The target was a plasmid stabilization protein from an Acidobacteriota bacterium: MTRIAVRFHPEAEAEYLEALRWYRERSPMTAVRFEAEFSRSVEKIQQAPERWPRYLGDSRRFLLHQFPFEIVYQSSASLVLVLAVAHGHRRPGYWRGRV

The starting antibody Fv, numbered sequentially along each chain, was: VH: QVQLQQSDAELVKPGASVKISCKASGYTFTRPWIHWVKQKPEQGLEWIGYIIIEDGDTKYNEKFKGKATLTADKSSSTAYMQLNSLTSEDSAVYFCKMGFLDYWGQGTTLTVSS VL: DIVMTQSQKFMSTSLGNRVSVTCKASQNIGAALAWFQQKPGQSPKTLIYSAKFLASGVPDRFTGSGSGTDFTLTINNVQSEDLAEYFCQQSYSDPLTFGGGTKLEIK

Modelled complex:
């Protein structure tokens, strides 16, 4: 089965990697759990890109269960583009310049 | 654009010390992490440690404690790595790298010979 | 320390072929693995992070797979610019450690 490709906007990539680094500095075990939940979340988005709540503009968002982050993305028939990996303290829509 | 500029190649004698610099520019975040990596053709890549330029916080690979000392100058956004008591085993290319982001310095070649 | 093993030091292929570079961790590292590309005389460049996510600017012909202890970088439709050395790196625990590298040669 071919899954829809996933790409990250460069700033979303940076947000994810910075979050992962932040957790590992404090607790390697927590970083492992964050990486695992993030990976599963992306898989759920790939499996059903239109299942998750609409957000600002043409975006949708997926809220992580165990961590205070959300994945903001857009999708087409062939691509899921991750626009932000946003911590709960960030202003809604701060990523809109990335579209 | 984020840029990491390293100091020029060094040719030194055994027993000496050397200080390699890595100047970071073009970043907008407040806690730049600078990792140092050693590369030898036959031994591959080894992580030496990191320093956070803003506050000087460091972490070392135990293998390099006593060999490498990491420092930083916040005002010039420059990280430094001093290598002490040099031997031929220290001959390598040394890279600085911005955390887990894909910004690498150009590398500094160190040659230790009698 | 976690030992990262790339059993193939050299691989040779032709343009347009598919190649796979393997990497094995000495313990379960989940998805905490990155792949780097290094061309002669250049600094390394990140291809893949978290085992499977393509870094910005990396062509779709690169894919990463695996988790736990066994990881694979696959290059589909090999191009001349893919002539390089490929390294894996674990980020599960300190010290961060790298595989020994695999040099890809194009006939």
């Amino acid at each position: 089965m071919t899954r829809i490709a996933v790409r990250f906007h460069p700033e979303a990539e940076a947000e994810y990697l910075e979050a992962l680094r932040w957790y590992r500095e404090r607790s390697p075990m927590t970083a492992v759990r964050f990486e695992a939940e993030f990976s599963r979340s992306v898989e759920k988005i790939q499996q059903a890109p239109e299942r998750w709540p609409r957000y600002l503009g043409d975006s949708r968002r997926f809220l992580l269960h165990q961590f205070p982050f959300e994945i903001v993305y857009q999708s087409s028939a062939s691509l899921v583009l991750v626009l932000a990996v946003a911590h709960g303290h960030r202003r809604p829509g701060y990523w809109r310049g990335r579209v | 654009q984020v840029q990491l500029q390293q100091s020029d190649a060094e040719l030194v004698k055994p027993g000496a010390s050397v200080k390699i610099s890595c100047k970071a520019s073009g970043y907008t975040f407040t806690r730049p992490w600078i990792h140092w990596v050693k590369q030898k053709p036959e031994q591959g890549l080894e992580w030496i440690g990191y320093i956070i330029i803003e506050d000087g916080d460091t972490k070392y690979n135990e293998k390099f404690k006593g060999k490498a000392t990491l420092t930083a100058d916040k005002s010039s956004s420059t990280a430094y790595m001093q290598l002490n008591s040099l031997t031929s085993e220290d001959s390598a290319v040394y890279f600085c790298k911005m955390g887990f982001l894909d910004y690498w310095g150009q590398g500094t070649t160190l040659t230790v010979s009698s | 320390d976690i030992v990262m093993t790339q059993s193939q030091k050299f691989m040779s292929t032709s343009l347009g072929n598919r190649v796979s570079v393997t990497c094995k961790a000495s313990q379960n590292i989940g998805a905490a693995l990155a792949w780097f590309q290094q061309k002669p005389g250049q600094s390394p460049k990140t291809l893949i992070y978290s085992a499977k996510f393509l870094a910005s600017g990396v062509p779709d012909r690169f894919t990463g797979s695996g988790s736990g202890t066994d990881f694979t970088l696959t290059i589909n439709n090999v191009q001349s610019e893919d002539l390089a050395e490929y390294f894996c790196q674990q980020s599960y625990s300190d010290p961060l450690t790298f595989g020994g590298g695999t040099k890809l040669e194009i006939k």

All structures and binding effects described here were predicted by computation, and none was measured.

The first design made heavy-chain p.Asp57Asn in CDR-H2, where the aspartate had no stable contact with the target. The variant's predicted affinity was higher than that of the starting antibody, and it became the baseline on which further substitutions were made. The asparagine made no stable contact either, so the contacts did not explain why removing this negative charge helped.

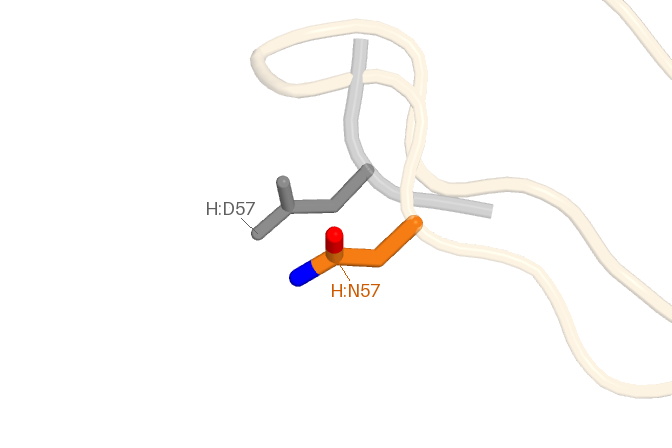
Heavy-chain p.Asp57Asn, with the old side chain in gray and the new one in orange; target residues, blue in close-ups, were too distant to be drawn here. Throughout, dashed lines are the polar contacts of just the one model drawn; the discussion ignores those that don't recur across predictions.

Heavy-chain p.Arg31Tyr replaced a CDR-H1 arginine that formed a salt bridge with target Glu25 while lying near the like charge of target Arg21. In the prediction, the substitution seemed to hurt binding, and the arginine stayed. Tyrosine found no lasting partner on the target, which suggested that the salt bridge was worth more than any relief from repulsion.

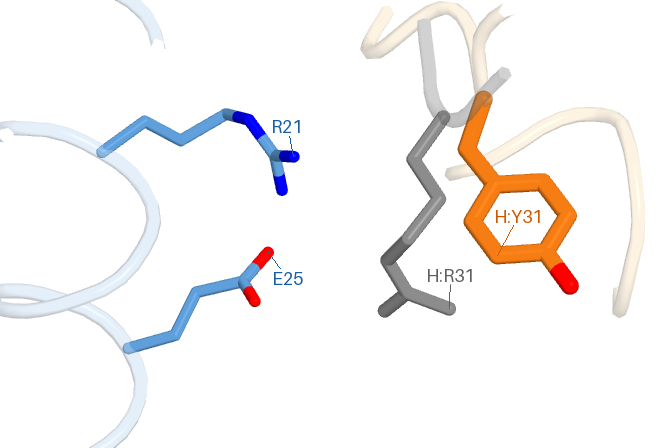
Heavy-chain p.Arg31Tyr beside target Arg21 and Glu25.

Also in CDR-H1, heavy-chain p.Trp33Arg exchanged a tryptophan that rested against target Arg21 and Glu25. This variant was modelled as a severely compromised binder and was dropped. The arginine kept contact with target Glu25 and formed a salt bridge to it, while light-chain Phe53 gained contact with target Ser39. However, the new positive charge sat close to target Arg21. Trading a broad aromatic surface for repulsion there probably cost much more than the bridge returned.

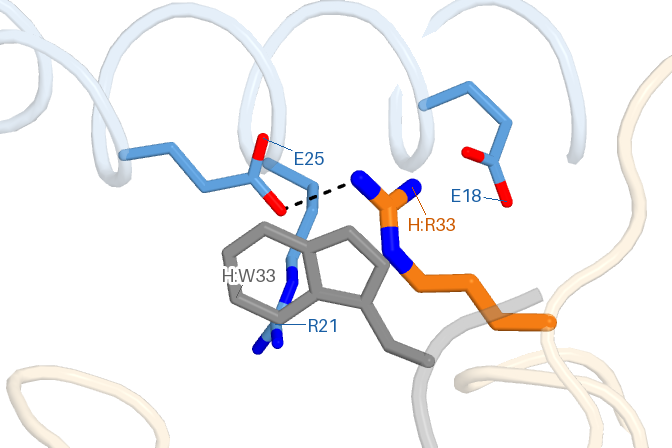
Heavy-chain p.Trp33Arg with target Glu18, Arg21 and Glu25.

Light-chain p.Lys52Ser shortened a CDR-L2 lysine that made a salt bridge with target Glu43 but also approached the positively charged target Arg3. The change seemed to help predicted binding and joined heavy-chain p.Asp57Asn in the baseline. Serine had no persistent target contact. Elsewhere, light-chain Phe53 reached target Ser39, while packing was lost between heavy-chain Leu101 and target Leu17 and between light-chain Ser50 and target Tyr16. Relief of the repulsion from target Arg3 may have outweighed the lost salt bridge.

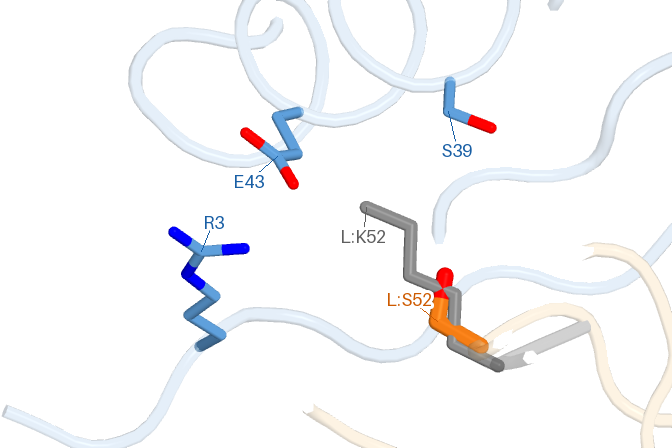
Light-chain p.Lys52Ser with target Arg3, Ser39 and Glu43.

Light-chain p.Tyr49Asp altered the framework just before CDR-L2. The tyrosine hydrogen-bonded to target Glu13 and lay against Glu13, Tyr16 and Leu17 of the same helix. Computed affinity fell far below the baseline's, and the substitution was discarded. The variant could not be placed reliably on the target, leaving its contacts unknown. Aspartate probably supplied too little surface to replace the ring, and it would have brought a negative charge toward target Glu13.

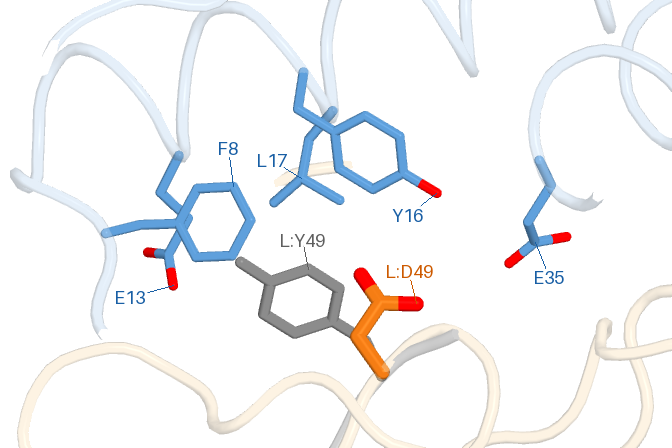
Light-chain p.Tyr49Asp laid onto the baseline's pose, with target Phe8, Glu13, Tyr16, Leu17 and Glu35.

Light-chain p.Phe53Ser replaced a CDR-L2 ring nestled among target Phe8, Tyr16, Phe38, Ser39 and Val42. It appeared to hurt modelled binding greatly, so phenylalanine was retained. No dependable bound arrangement emerged. This patch of the target was mostly aromatic and hydrophobic, and a small polar serine would likely have left it uncovered.

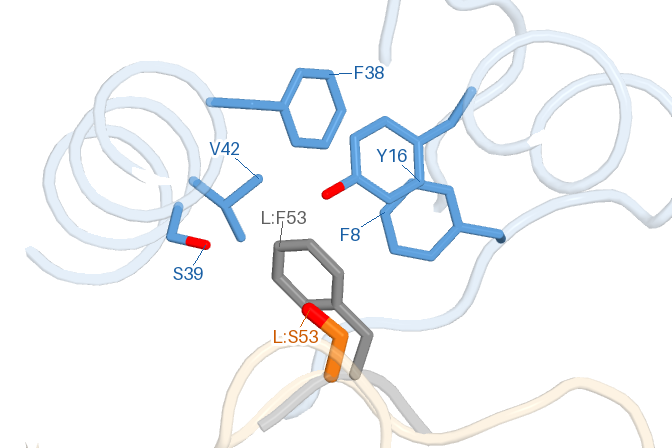
Light-chain p.Phe53Ser superimposed on the baseline's pose, among target Phe8, Tyr16, Phe38, Ser39 and Val42.

Heavy-chain p.Arg31Ser returned to the CDR-H1 arginine, which in this baseline both touched and formed a salt bridge with target Glu25, still near target Arg21. The variant behaved in the prediction as a much poorer binder and was set aside. Serine held no steady contact, and the antibody shifted on the target. As with tyrosine, losing the salt bridge was a plausible cause, although the two substitutions were judged against different baselines.

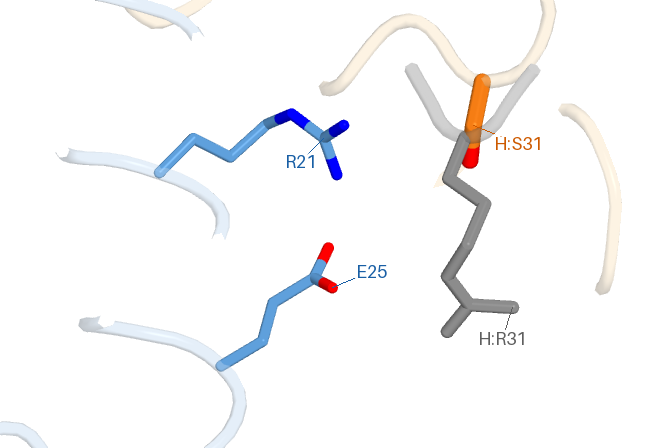
Heavy-chain p.Arg31Ser near target Arg21 and Glu25.

The next design combined light-chain p.Ala32Phe/p.Asp94Glu. The CDR-L1 alanine only grazed target Glu35, and the CDR-L3 aspartate formed a salt bridge with target Arg24. Together the changes were predicted to hurt binding badly, and neither was kept. The modelling gave no trustworthy placement. Phenylalanine might have crowded the target helix, or the longer glutamate might have disturbed the bridge, but their effects could not be separated.

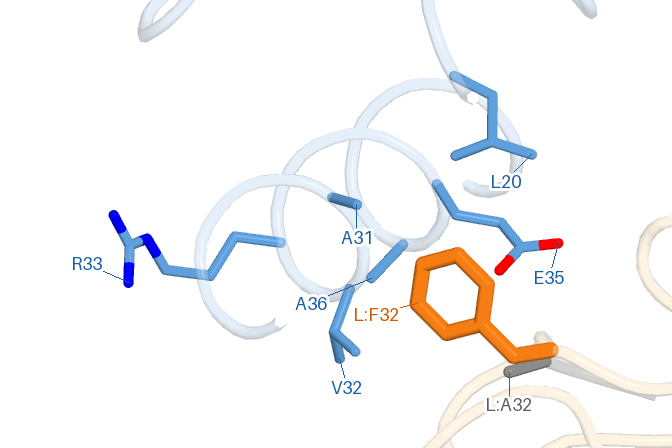
Light-chain p.Ala32Phe laid onto the baseline's pose, with target Leu20, Ala31, Val32, Arg33, Glu35 and Ala36.

Light-chain p.Ser50Lys changed a CDR-L2 serine that hydrogen-bonded to target Tyr16 and Glu35 and sat against the latter. Predicted affinity was far lower than the baseline's, and serine remained. The complex was too uncertain to yield contacts. Although lysine could in principle pair with the glutamate, its long side chain probably did not fit a site where a small residue made close hydrogen bonds.

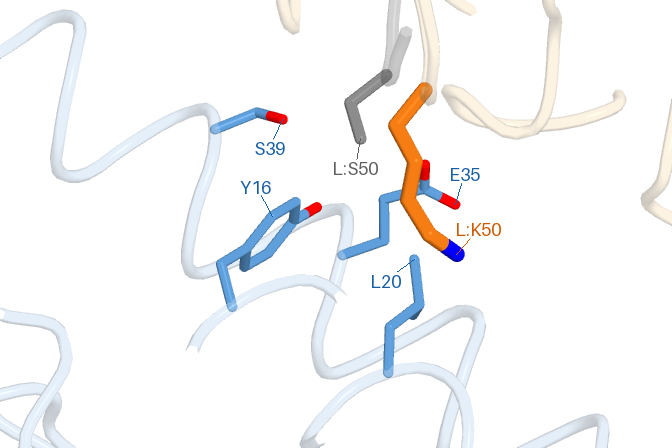
Light-chain p.Ser50Lys overlaid on the baseline's pose, with target Tyr16, Leu20, Glu35 and Ser39.

Light-chain p.Ala31Tyr/p.Ser56Trp enlarged two small residues. The CDR-L1 alanine lightly brushed target Glu35 and Ser39, and the CDR-L2 serine made a backbone hydrogen bond with target Glu13. The pair seemed to help computed binding, and both entered the baseline.

The tyrosine lay along target Glu35, Ala36, Ser39 and Arg40 and hydrogen-bonded to target Glu43. The tryptophan kept the backbone bond and covered target Pro10. Heavy-chain Arg31 also gained a backbone hydrogen bond with target Arg21, and light-chain Ser50 regained its packing against target Tyr16. Both rings plausibly buried more surface, but neither could be given the credit alone.

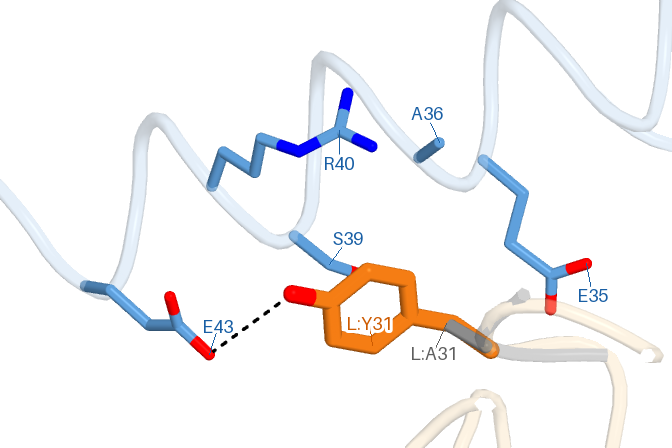
Light-chain p.Ala31Tyr with target Glu35, Ala36, Ser39, Arg40 and Glu43.

Light-chain p.Tyr49Thr revisited the framework tyrosine, still hydrogen-bonded to target Glu13 and in contact with target Glu13, Tyr16 and Leu17. The variant was predicted to be a greatly weakened binder and was not adopted. It settled into no credible position on the target. Threonine offered a hydroxyl, but presumably lacked both the reach and the flat surface of tyrosine.

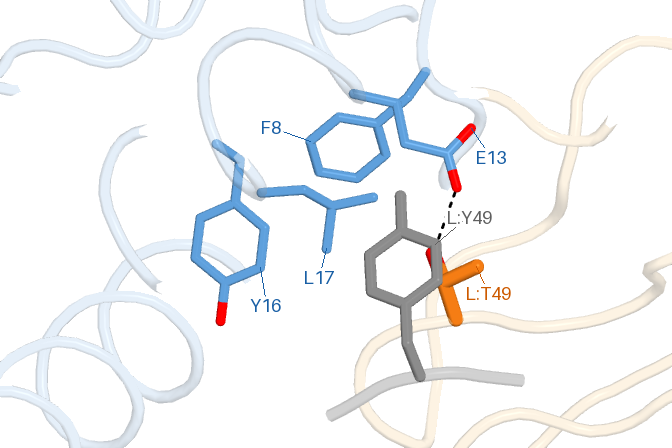
Light-chain p.Tyr49Thr with target Phe8, Glu13, Tyr16 and Leu17.

Light-chain p.Tyr31Phe/p.Ser91Trp removed the hydroxyl from the CDR-L1 tyrosine, which lay along the target helix and bonded to its Glu43, and enlarged a CDR-L3 serine that made a backbone hydrogen bond with target Arg24. The combination seemed to hurt predicted binding, and the baseline stood.

Phenylalanine touched only target Glu35 and Ser39, without the hydrogen bond. Tryptophan preserved the backbone bond and met target Leu20, Ala31 and Glu35. Target Arg21 gained a salt bridge with heavy-chain Asp102 but lost both its backbone bond and its like-charge proximity to heavy-chain Arg31, and light-chain Tyr49 lost contact with target Tyr16. The missing hydroxyl may have mattered, though rearrangement around the bulky tryptophan was also a possible cause.

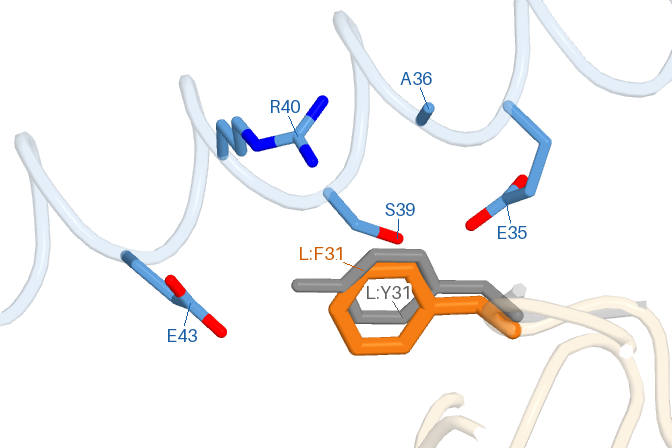
Light-chain p.Tyr31Phe with target Glu35, Ala36, Ser39, Arg40 and Glu43.

Light-chain p.Tyr49Leu put an aliphatic side chain where the framework tyrosine met target Glu13, Tyr16 and Leu17. Modelled affinity was much lower than the baseline's, so tyrosine stayed. Leucine still touched target Glu13 and Leu17, but lost the hydrogen bond to the former and the contact with target Tyr16. The backbone bond between light-chain Ala55 and target Arg7 also disappeared. Hydrophobicity alone was apparently insufficient at this position.

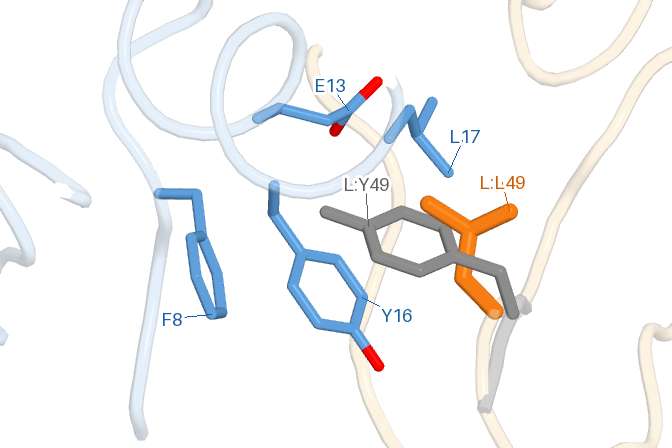
Light-chain p.Tyr49Leu beside target Phe8, Glu13, Tyr16 and Leu17.

Light-chain p.Leu96Trp enlarged a CDR-L3 leucine that scarcely reached target Arg24. It seemed binding-neutral in the prediction and was not carried forward. The tryptophan rested against that arginine, heavy-chain Trp33 regained contact with target Arg21, and light-chain Tyr31 added packing against target Glu43. The contacts did not explain why this extra packing brought no clear benefit.

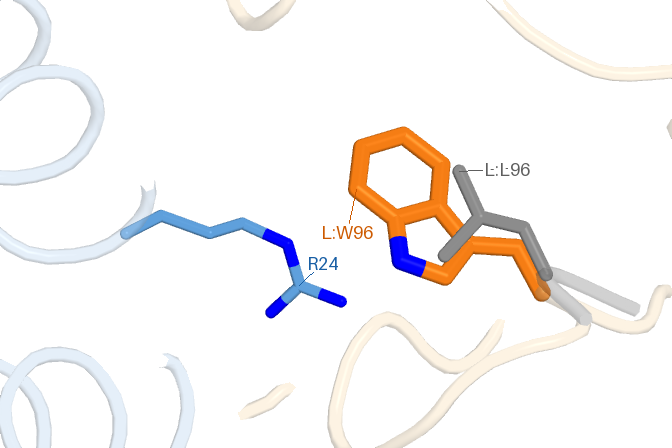
Light-chain p.Leu96Trp beside target Arg24.

Heavy-chain p.Phe100Tyr added a hydroxyl to the CDR-H3 ring that leaned on target Arg21 and Arg24. The variant was computed to be about equivalent to the baseline, which remained unchanged. Tyrosine kept contact with target Arg21 and exchanged target Arg24 for Leu17 and Leu20. The gains and losses probably balanced, with either ring serving against this helix.

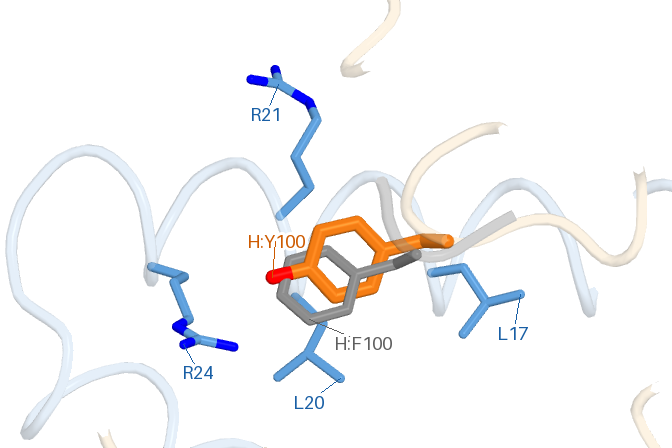
Heavy-chain p.Phe100Tyr with target Leu17, Leu20, Arg21 and Arg24.

Light-chain p.Tyr31Ser/p.Tyr49Arg replaced both the CDR-L1 tyrosine, whose contacts ran from target Glu35 to Glu43, and the framework tyrosine at target Glu13, Tyr16 and Leu17. The changes seemed to hurt predicted binding severely, and both were rejected. No reliable complex was obtained. Losing aromatic packing on both target helices was a likely cause. Given the earlier results at light-chain position 49, the arginine alone might have sufficed, so the serine's share was unknown.

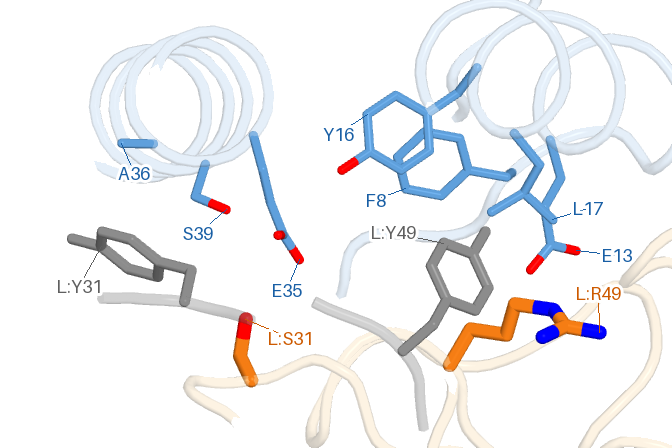
Light-chain p.Tyr31Ser/p.Tyr49Arg with target Phe8, Glu13, Tyr16, Leu17, Glu35, Ala36 and Ser39.

Light-chain p.Tyr92Arg exchanged a CDR-L3 tyrosine that lay against target Val32. Expected affinity was about the same as the baseline's, and tyrosine was kept. Arginine maintained that contact and also reached target Met29. Light-chain Tyr31 added packing against target Glu43, while heavy-chain Arg31 lost its backbone bond with target Arg21. The new arginine's aliphatic stretch could apparently stand in for the ring.

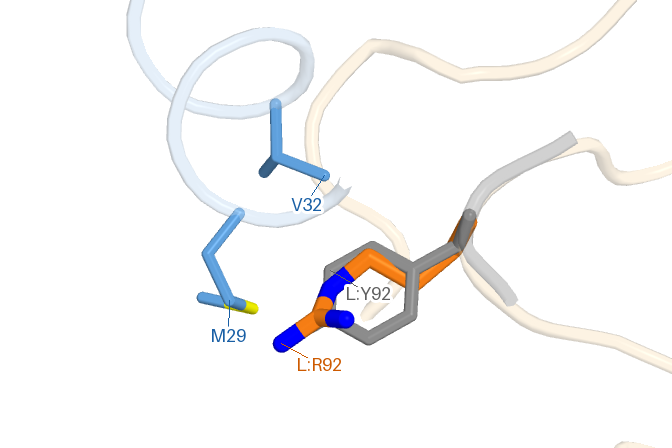
Light-chain p.Tyr92Arg with target Met29 and Val32.

The best design overall carried heavy-chain p.Asp57Asn and light-chain p.Ala31Tyr/p.Lys52Ser/p.Ser56Trp. It was predicted to bind far better than the starting antibody, and its interface was modelled with confidence.

Its sequence was: VH: QVQLQQSDAELVKPGASVKISCKASGYTFTRPWIHWVKQKPEQGLEWIGYIIIEDGNTKYNEKFKGKATLTADKSSSTAYMQLNSLTSEDSAVYFCKMGFLDYWGQGTTLTVSS VL: DIVMTQSQKFMSTSLGNRVSVTCKASQNIGYALAWFQQKPGQSPKTLIYSASFLAWGVPDRFTGSGSGTDFTLTINNVQSEDLAEYFCQQSYSDPLTFGGGTKLEIK

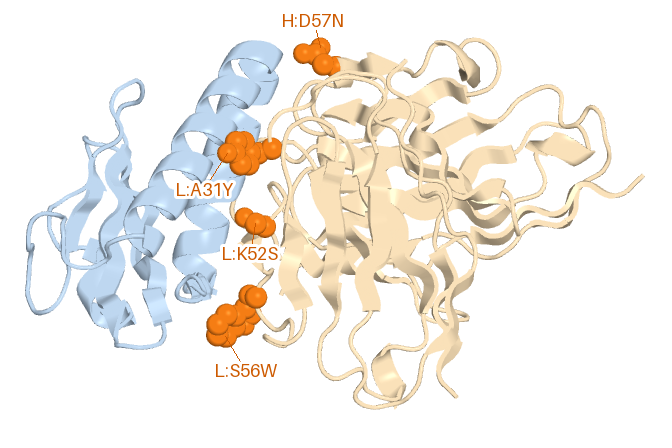
The whole final complex, with the target in pale blue, the antibody in pale orange and the side chains that differ from the start as orange spheres.

Against this target, the predictions favored an interface centered on light-chain aromatics: Tyr49 for packing on target Tyr16 and Leu17 and hydrogen bonding to target Glu13, and Phe53 for the hydrophobic patch of target Phe8, Tyr16, Phe38 and Val42. Beside them, light-chain position 50 suited a small hydrogen-bonding residue. Light-chain Tyr31 and Trp56 were favored as a pair, extending coverage along the target helix from Glu35 to Glu43 and onto target Pro10. Light-chain Asp60 and Asp94 formed salt bridges with target Arg7 and Arg24, respectively, though neither was tested alone.

On the heavy chain, the predictions favored Arg31 for its salt bridge and Trp33 for its broad ring, both at target Glu25. Neutral residues were preferred to the original charges at heavy-chain position 57 and light-chain position 52. There was latitude for Phe or Tyr at heavy-chain position 100, Tyr or Arg at light-chain position 92, and Leu or Trp at light-chain position 96. The predictions argued against replacing light-chain Tyr49 or Phe53, removing heavy-chain Arg31, and repeating the paired substitutions that put large rings at light-chain position 32 or 91. They also disfavored long, positively charged side chains at heavy-chain position 33 and light-chain position 50, even with a target glutamate within reach.